The target was a DUF2693 domain-containing protein from Gualtarvirus, or possibly a single domain of it. The site bound by the nanobody designs was formed mostly by β-strands and their adjoining loops, and displayed several lysines and arginines. All structures and outcomes described here were computed, and none was measured in an experiment.

Target sequence: MELTDTQYIHIRELLRATLKSDTCKVVFIKADGTERIIRCTLDFDIIPEEHYPQTNQEQIIESNDKLKRTAIRVFDVDSLGWRSFKPETVVSINGIKTKDLGIF

Starting nanobody sequence: EVQLVESGGGLVRAGGSLRLSCAASLRPFSVIIDEMGWFRQDPGKEREFVAAIDMESGRTSYPDSVKGRFTISKDNARNAVYLQMNNLKPEDTAVYYCAVSLYDLRDIGDVDYWGQGTQVTVSS

The predicted pose of the binder on its target:
Amino acid sequence: MELTDTQYIHIRELLRATLKSDTCKVVFIKADGTERIIRCTLDFDIIPEEHYPQTNQEQIIESNDKLKRTAIRVFDVDSLGWRSFKPETVVSINGIKTKDLGIF
Amino acid sequence: EVQLVESGGGLVRAGGSLRLSCAASLRPFSVIIDEMGWFRQDPGKEREFVAAIDMESGRTSYPDSVKGRFTISKDNARNAVYLQMNNLKPEDTAVYYCAVSLYDLRDIGDVDYWGQGTQVTVSS
Repeated sequence: MELTDTQYIHIRELLRATLKSDTCKVVFIKADGTERIIRCTLDFDIIPEEHYPQTNQEQIIESNDKLKRTAIRVFDVDSLGWRSFKPETVVSINGIKTKDLGIF
Repeated sequence: EVQLVESGGGLVRAGGSLRLSCAASLRPFSVIIDEMGWFRQDPGKEREFVAAIDMESGRTSYPDSVKGRFTISKDNARNAVYLQMNNLKPEDTAVYYCAVSLYDLRDIGDVDYWGQGTQVTVSS
């Protein structure tokens, strides 16, 4: 489903807020149509210090242009490394489908 | 920081072959490379998608312009990819850029890290 800019911003903000508070199970769809499932977080109390960004280019900085549709970079707790996914491709977070989040 | 080192470009006659290589150098900051691939650019034009490979599944993608002539492959131990370019044509002449994505790799907006580029020139 194609998102309006307002819906996109709200979904992105909700996902980031949820990720900052806990480890989350995120299900998203890759461009080839396959599902990916990752256990991930943006909570730096959970992320091991050895995996913290080490340079300015490695820092996780949210774009000032909220209409620029960029991927969310998250820490995968099973693989112990940083991954990305696009908010508009997320099917569910913690078992809650994005269509059921009351943003649409 | 992810640094990409390309090699294998050069001059070749039409109908010939070249093999490009790209290796990713990772610092202790642990990114997981999801897809790697190649774009190319003619002077004055935007970069054009050439090939991508999913570093976990091995699934590949190509535009119609190179399908059947170019093959991308990977070496996960080295975080490296290779582009075998066969039956080269003058229109394949371009600067070829290695690209890395922490997600899908399909267009310019998907790229998280770029290489410096390597020139490929196909003469008639």

Residues were numbered sequentially along each chain, without an antibody numbering scheme. In the starting model, CDR1 and CDR3 of the binder made backbone hydrogen bonds with target W82 and S84, respectively, and all three CDRs formed salt bridges with the target. Each variant carried one binder mutation and was compared with the parent sequence, meaning the best design up to that point.

The CDR1 mutation I32F was predicted to destabilize the complex severely. The isoleucine had rested against target S79, G81 and R83 while its backbone hydrogen-bonded to that of W82. With phenylalanine, no reliable binding mode emerged, possibly because the ring was too large to fit beside the paired backbones.

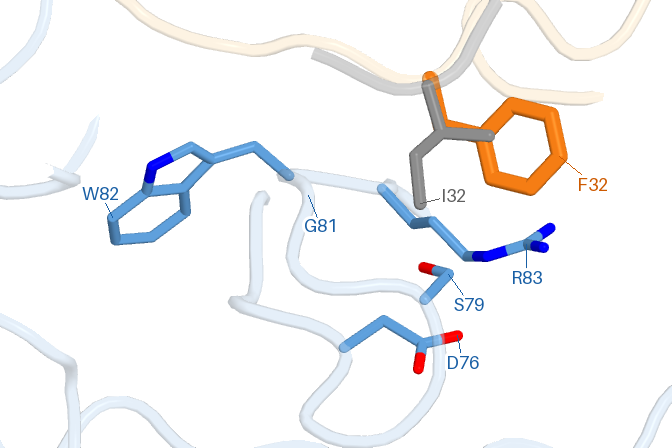
I32F near target S79, G81, W82 and R83, with the old side chain in gray, the new one in orange and target residues in blue. Dashes in these pictures mark polar contacts in a single prediction; only those that persist from model to model count as bonds in the text.

R27K, also in CDR1, left predicted binding essentially unchanged. The arginine had only grazed target E58, and the lysine did the same at Q54, so one long, positive side chain replaced another at the margin of the interface.

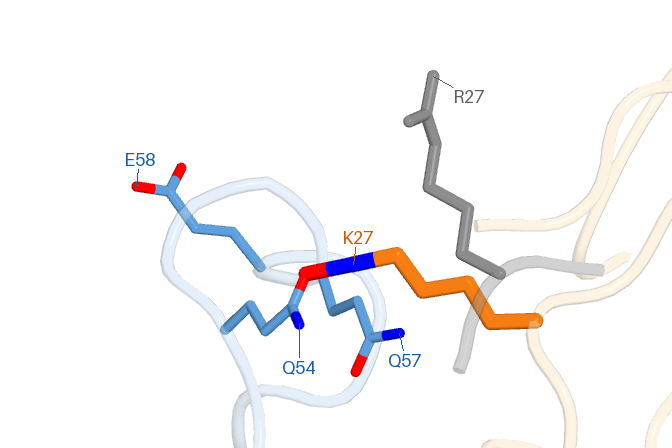
R27K beside target Q54, Q57 and E58.

With L102K in CDR3, predicted affinity fell. The leucine had lain against target R73, R83 and S84. Lysine kept the R83 contact and the backbone hydrogen bond to S84, but brought a positive charge close to R73, and repulsion was the likely cost. Binder D112 lost its salt bridge to R73 and binder Y103 its hydrogen bond to I29, although binder D34 gained a bridge to R83.

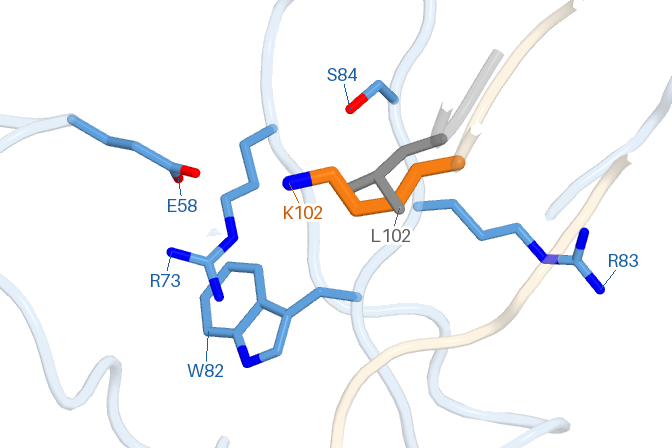
L102K among target R73, R83 and S84.

I32D was predicted to be highly damaging, and the variant could not be placed on the target with confidence. Despite the nearby target R83, a short, charged side chain apparently could not replace the nonpolar contacts of isoleucine with S79, G81 and R83.

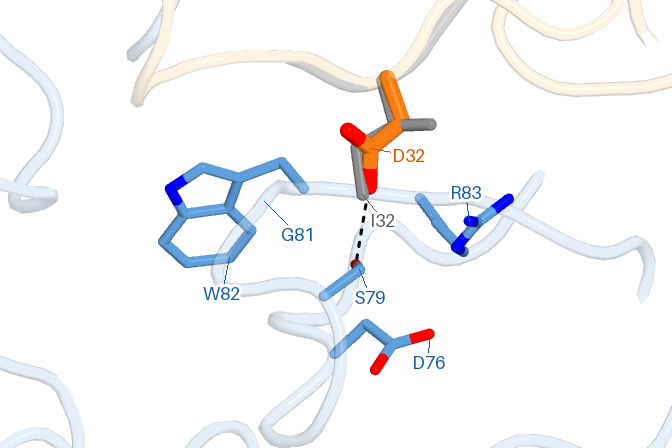
I32D with target D76, S79, G81, W82 and R83.

Computed binding went down with D104N in CDR3. The aspartate had formed a salt bridge with target K30 and a hydrogen bond to the backbone of A31. Asparagine, similar in shape but neutral, still touched both residues yet made neither bond, which suggested that the carboxylate mattered. The bridge from binder D54 to target R36 also disappeared.

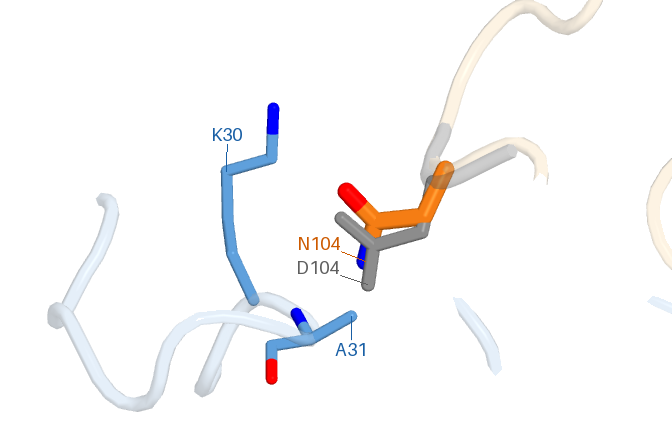
D104N next to target K30 and A31.

F29I in CDR1 was predicted to be tolerated, with no clear gain. Phenylalanine had contacted target Y52, P53, E58 and W82, whereas isoleucine reached only E58 and W82. The additional contacts of the ring therefore seemed to contribute little.

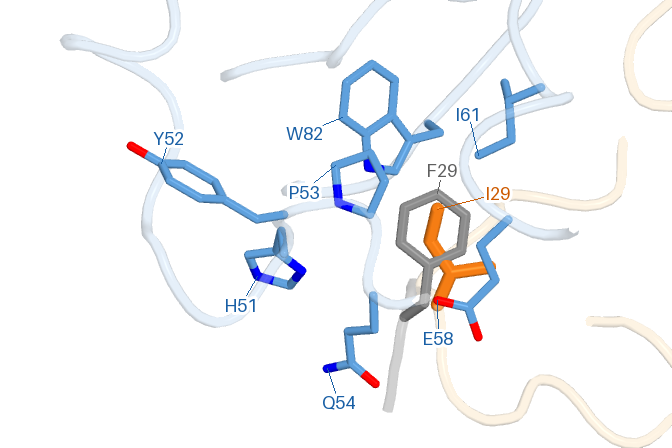
F29I near target Y52, P53, E58 and W82.

Predicted binding was improved by Y103T in CDR3, and this variant became the parent sequence. The tyrosine had been in contact with target F28, K30, S84, F85 and K86, and had hydrogen-bonded to T89 and the backbone of I29. Threonine retained only the S84 contact, while binder R27 gained a salt bridge to target E58. The contacts did not readily explain why giving up so much was favorable.

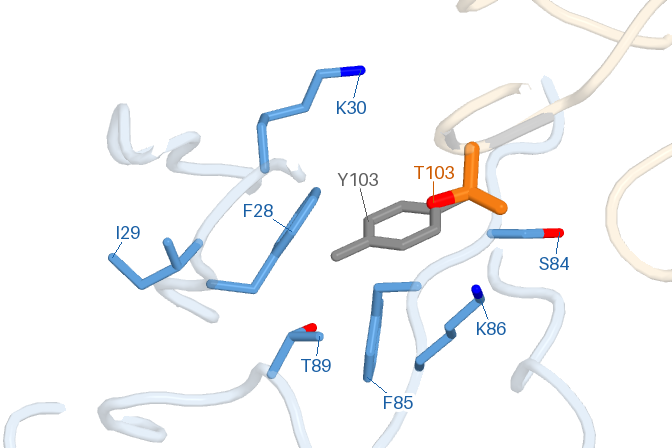
Y103T with target F28, I29, K30, S84, F85, K86 and T89.

L102G reduced predicted binding. Glycine preserved the backbone pairing with target S84 but lost the contact that leucine made with R73. New interactions elsewhere, including a salt bridge from binder D107 to target K86, did not compensate. Together with the lysine variant, this suggested that the position needed a nonpolar side chain, which might also have steadied the loop.

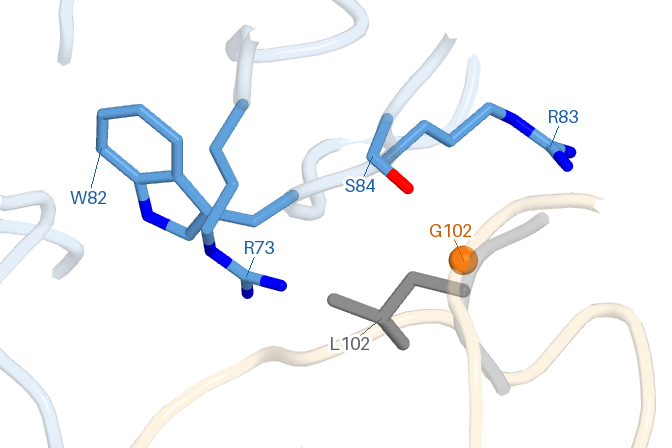
L102G beside target R73, W82, R83 and S84.

Predicted affinity fell sharply with D104T. Threonine touched target A31 but lost the hydrogen bond to its backbone and the interaction with K30. Binder E35 also lost its bridge to K30, and binder E1 and R27 their bonds to target E58. As with asparagine, removal of the charge was the probable cause.

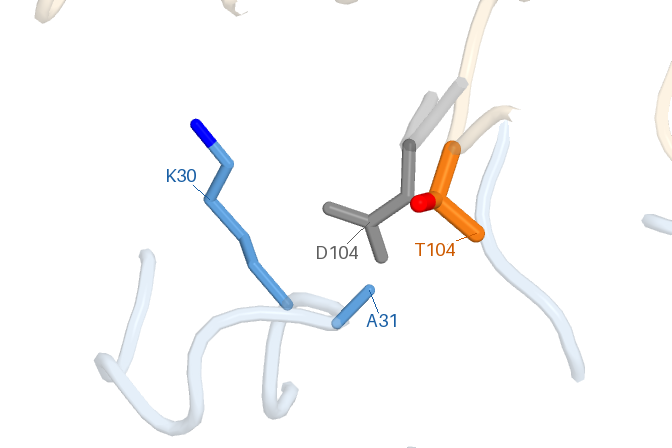
D104T next to target K30 and A31.

D34T in CDR1 was predicted to destabilize the complex greatly. The aspartate had formed salt bridges with target K30 and R36, and the threonine variant yielded no dependable model of the complex, so its contacts could not be assessed.

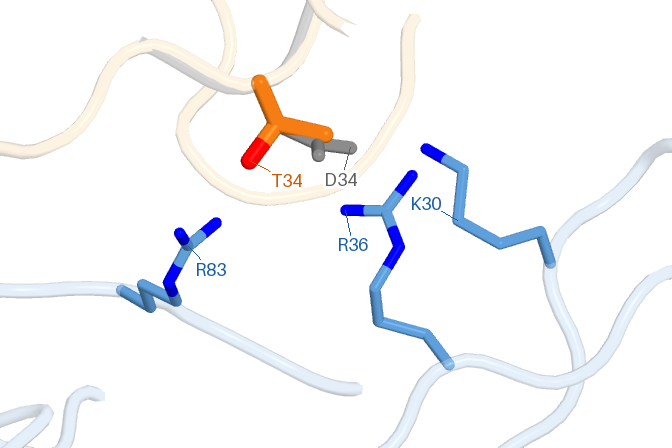
D34T near target K30, R36 and R83, with the variant superimposed on the earlier design's pose.

D34N, at the same position, left computed binding about level. Asparagine only brushed target K30 and R36 in place of the salt bridges, and the bonds from binder E35 to K30 and from binder E1 and R27 to E58 were lost. Charge was thus apparently dispensable here, and the result with threonine may instead have reflected its β-branched shape.

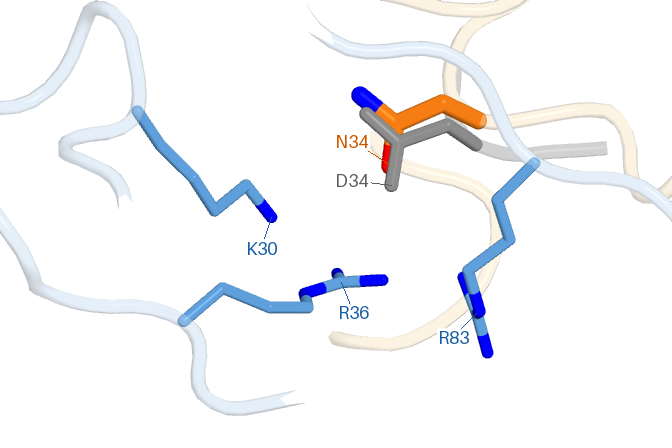
D34N with target K30, R36 and R83.

T103F was predicted to be tolerated but brought no advantage, so threonine stayed. Where threonine touched only target S84, the ring also reached F28, K30, F85, K86 and T89, while binder R27 lost its bridge to E58. Since phenylalanine matched threonine, the drawback of the original tyrosine may have been its hydroxyl group rather than its bulk.

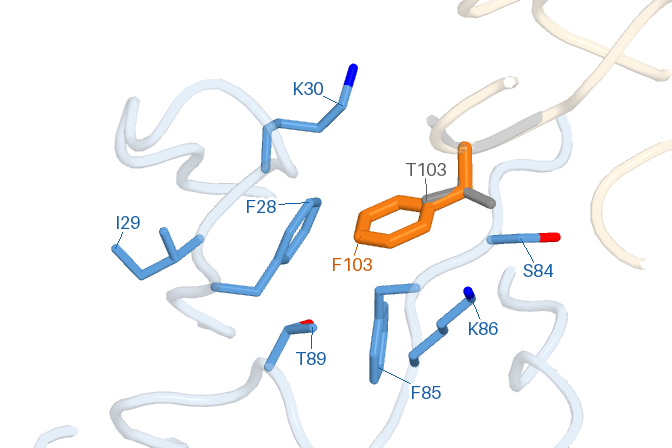
T103F among target F28, K30, S84, F85, K86 and T89.

F29Q was predicted to be advantageous and was carried forward alongside Y103T. In the parent sequence, the phenylalanine by then made only a glancing contact with target H51. Glutamine hydrogen-bonded to the backbone of target Q54, plausibly a better use of the position than a loosely placed nonpolar group. Binder R106 also gained contact with target A31, while binder E1 and R27 lost their bonds to E58.

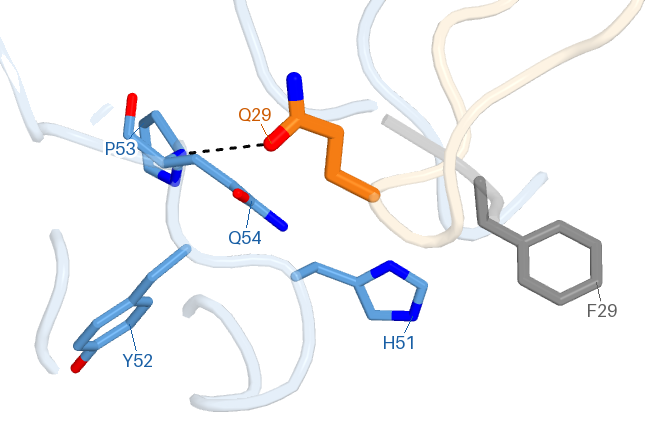
F29Q near target H51, Y52, P53 and Q54, with the old binder superimposed on the new pose.

Computed binding went down steeply with D104L, for which no convincing complex was obtained. Leucine resembled aspartate in its branching but could neither pair with target K30 nor accept a hydrogen bond from the backbone of A31, again pointing to a need for the carboxylate.

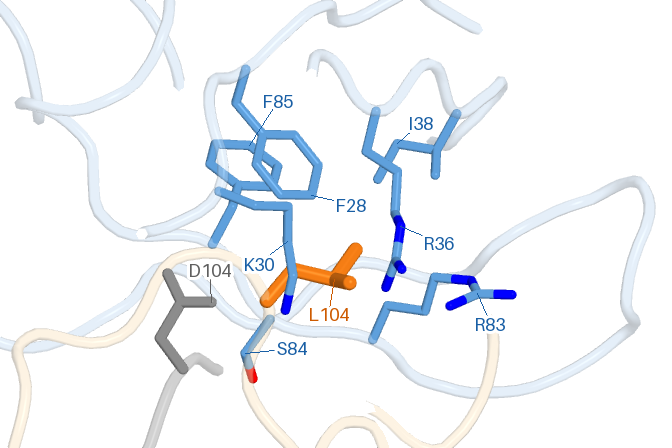
D104L near target F28, K30, R36 and R83, with the variant superimposed on the earlier design's pose.

V31L in CDR1 was predicted to stabilize the complex and joined F29Q/Y103T in the parent sequence. Both valine and leucine lay at the very edge of contact with target R73 and W82, so the interface offered no clear explanation. An effect on the conformation of the loop was one possibility.

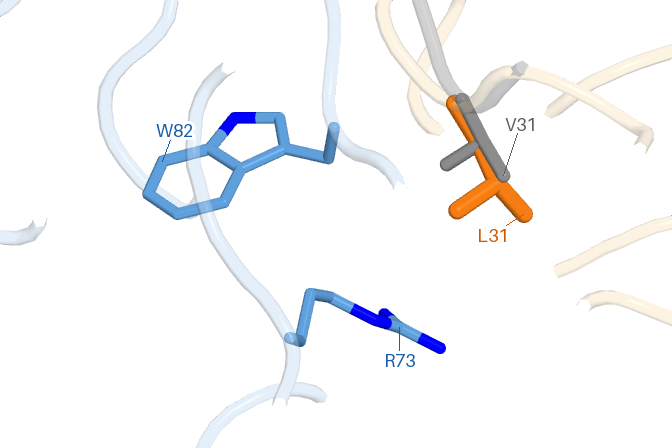
V31L beside target R73 and W82.

Predicted binding was effectively unchanged by E56D in CDR2, which was not adopted. Glutamate had lain against target R36 and formed salt bridges with R36 and R83. The shorter aspartate gave up the packing but kept the bridges, suggesting that charge counted for more than length.

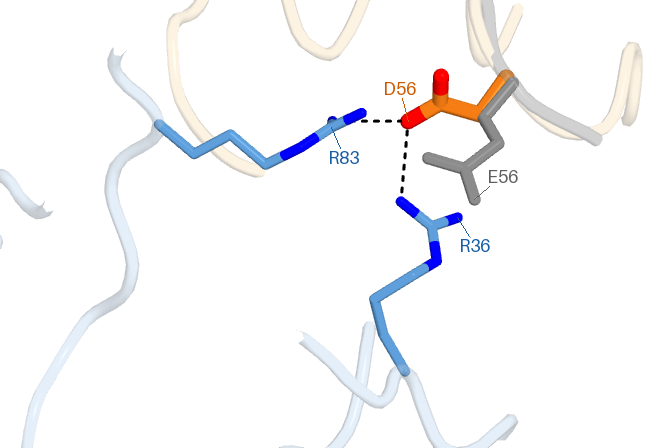
E56D with target R36 and R83.

G109R in CDR3 was predicted to be neutral and was likewise left out. Neither glycine nor arginine made a persistent contact with the target, which probably explained why an added positive charge was harmless here. Binder T103 gained a contact with target F85, without evident benefit.

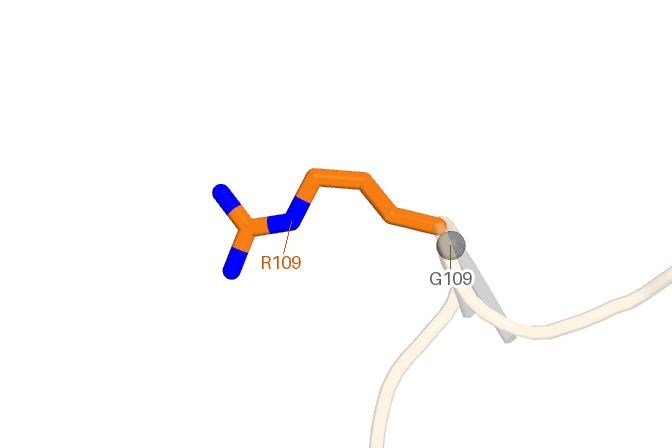
G109R, with no target residue close enough to be drawn.

With T103S, predicted affinity fell. In this parent sequence threonine contacted target S84 and K86, whereas serine, lacking the methyl group, kept only S84. Contacts also shifted around binder L31, I32 and L102. Serine may have offered too little nonpolar surface, which threonine and phenylalanine both supplied.

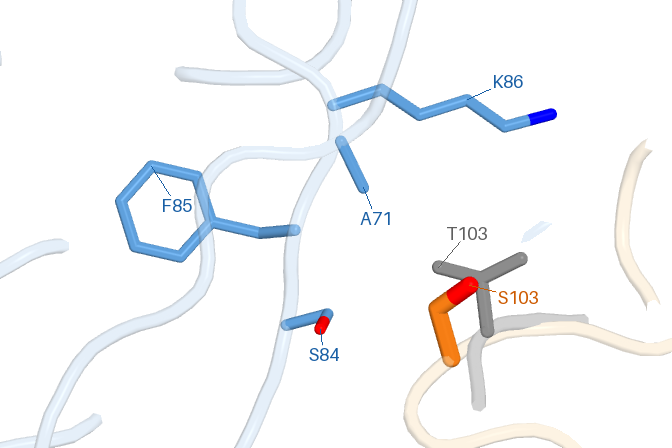
T103S near target A71, S84, F85 and K86.

D104N, now made in the F29Q/V31L/Y103T background, was predicted to be severely damaging. Asparagine touched only target A31, having lost the hydrogen bond to its backbone and both the salt bridge and the packing with K30. A new contact between binder L31 and target R73 did not offset this. The predicted penalty was larger than in the starting design, so the mutations acquired since had not relieved the dependence on aspartate.

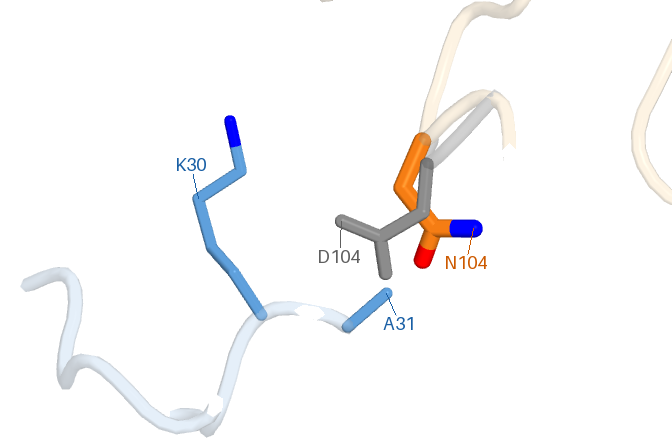
D104N next to target K30 and A31.

The best design overall was F29Q/V31L/Y103T. Its predicted binding was greatly improved over that of the starting nanobody, and its interface was modelled with confidence.

Final nanobody sequence: EVQLVESGGGLVRAGGSLRLSCAASLRPQSLIIDEMGWFRQDPGKEREFVAAIDMESGRTSYPDSVKGRFTISKDNARNAVYLQMNNLKPEDTAVYYCAVSLTDLRDIGDVDYWGQGTQVTVSS

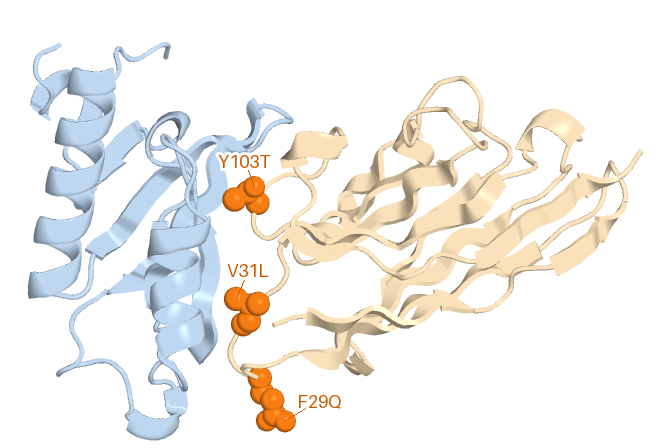
The final complex, with the target in pale blue, the binder in pale orange and the side chains that differ from the start as orange spheres.

Taken together, the predictions favored a binder that paired its backbone with the target strand around W82 and presented acidic side chains to K30, R36 and R83. Aspartate at binder position 104, engaging target K30 and A31, was the clearest requirement, since every replacement lowered predicted binding. Position 56 accepted either acid, and position 34 accepted aspartate or asparagine but not threonine. Binder S30, E35, D54 and R59 also contacted the target in the final model, but were never varied.

Around these charges, the predictions favored aliphatic residues of moderate size: isoleucine at binder position 32 and leucine at 31 and 102. Position 103 did best with threonine or phenylalanine, and position 29 with glutamine. The changes to avoid were an aromatic ring or an acid at 32, glycine at 102 or a positive charge there beside target R73, tyrosine or serine at 103, and any loss of the carboxylate at 104.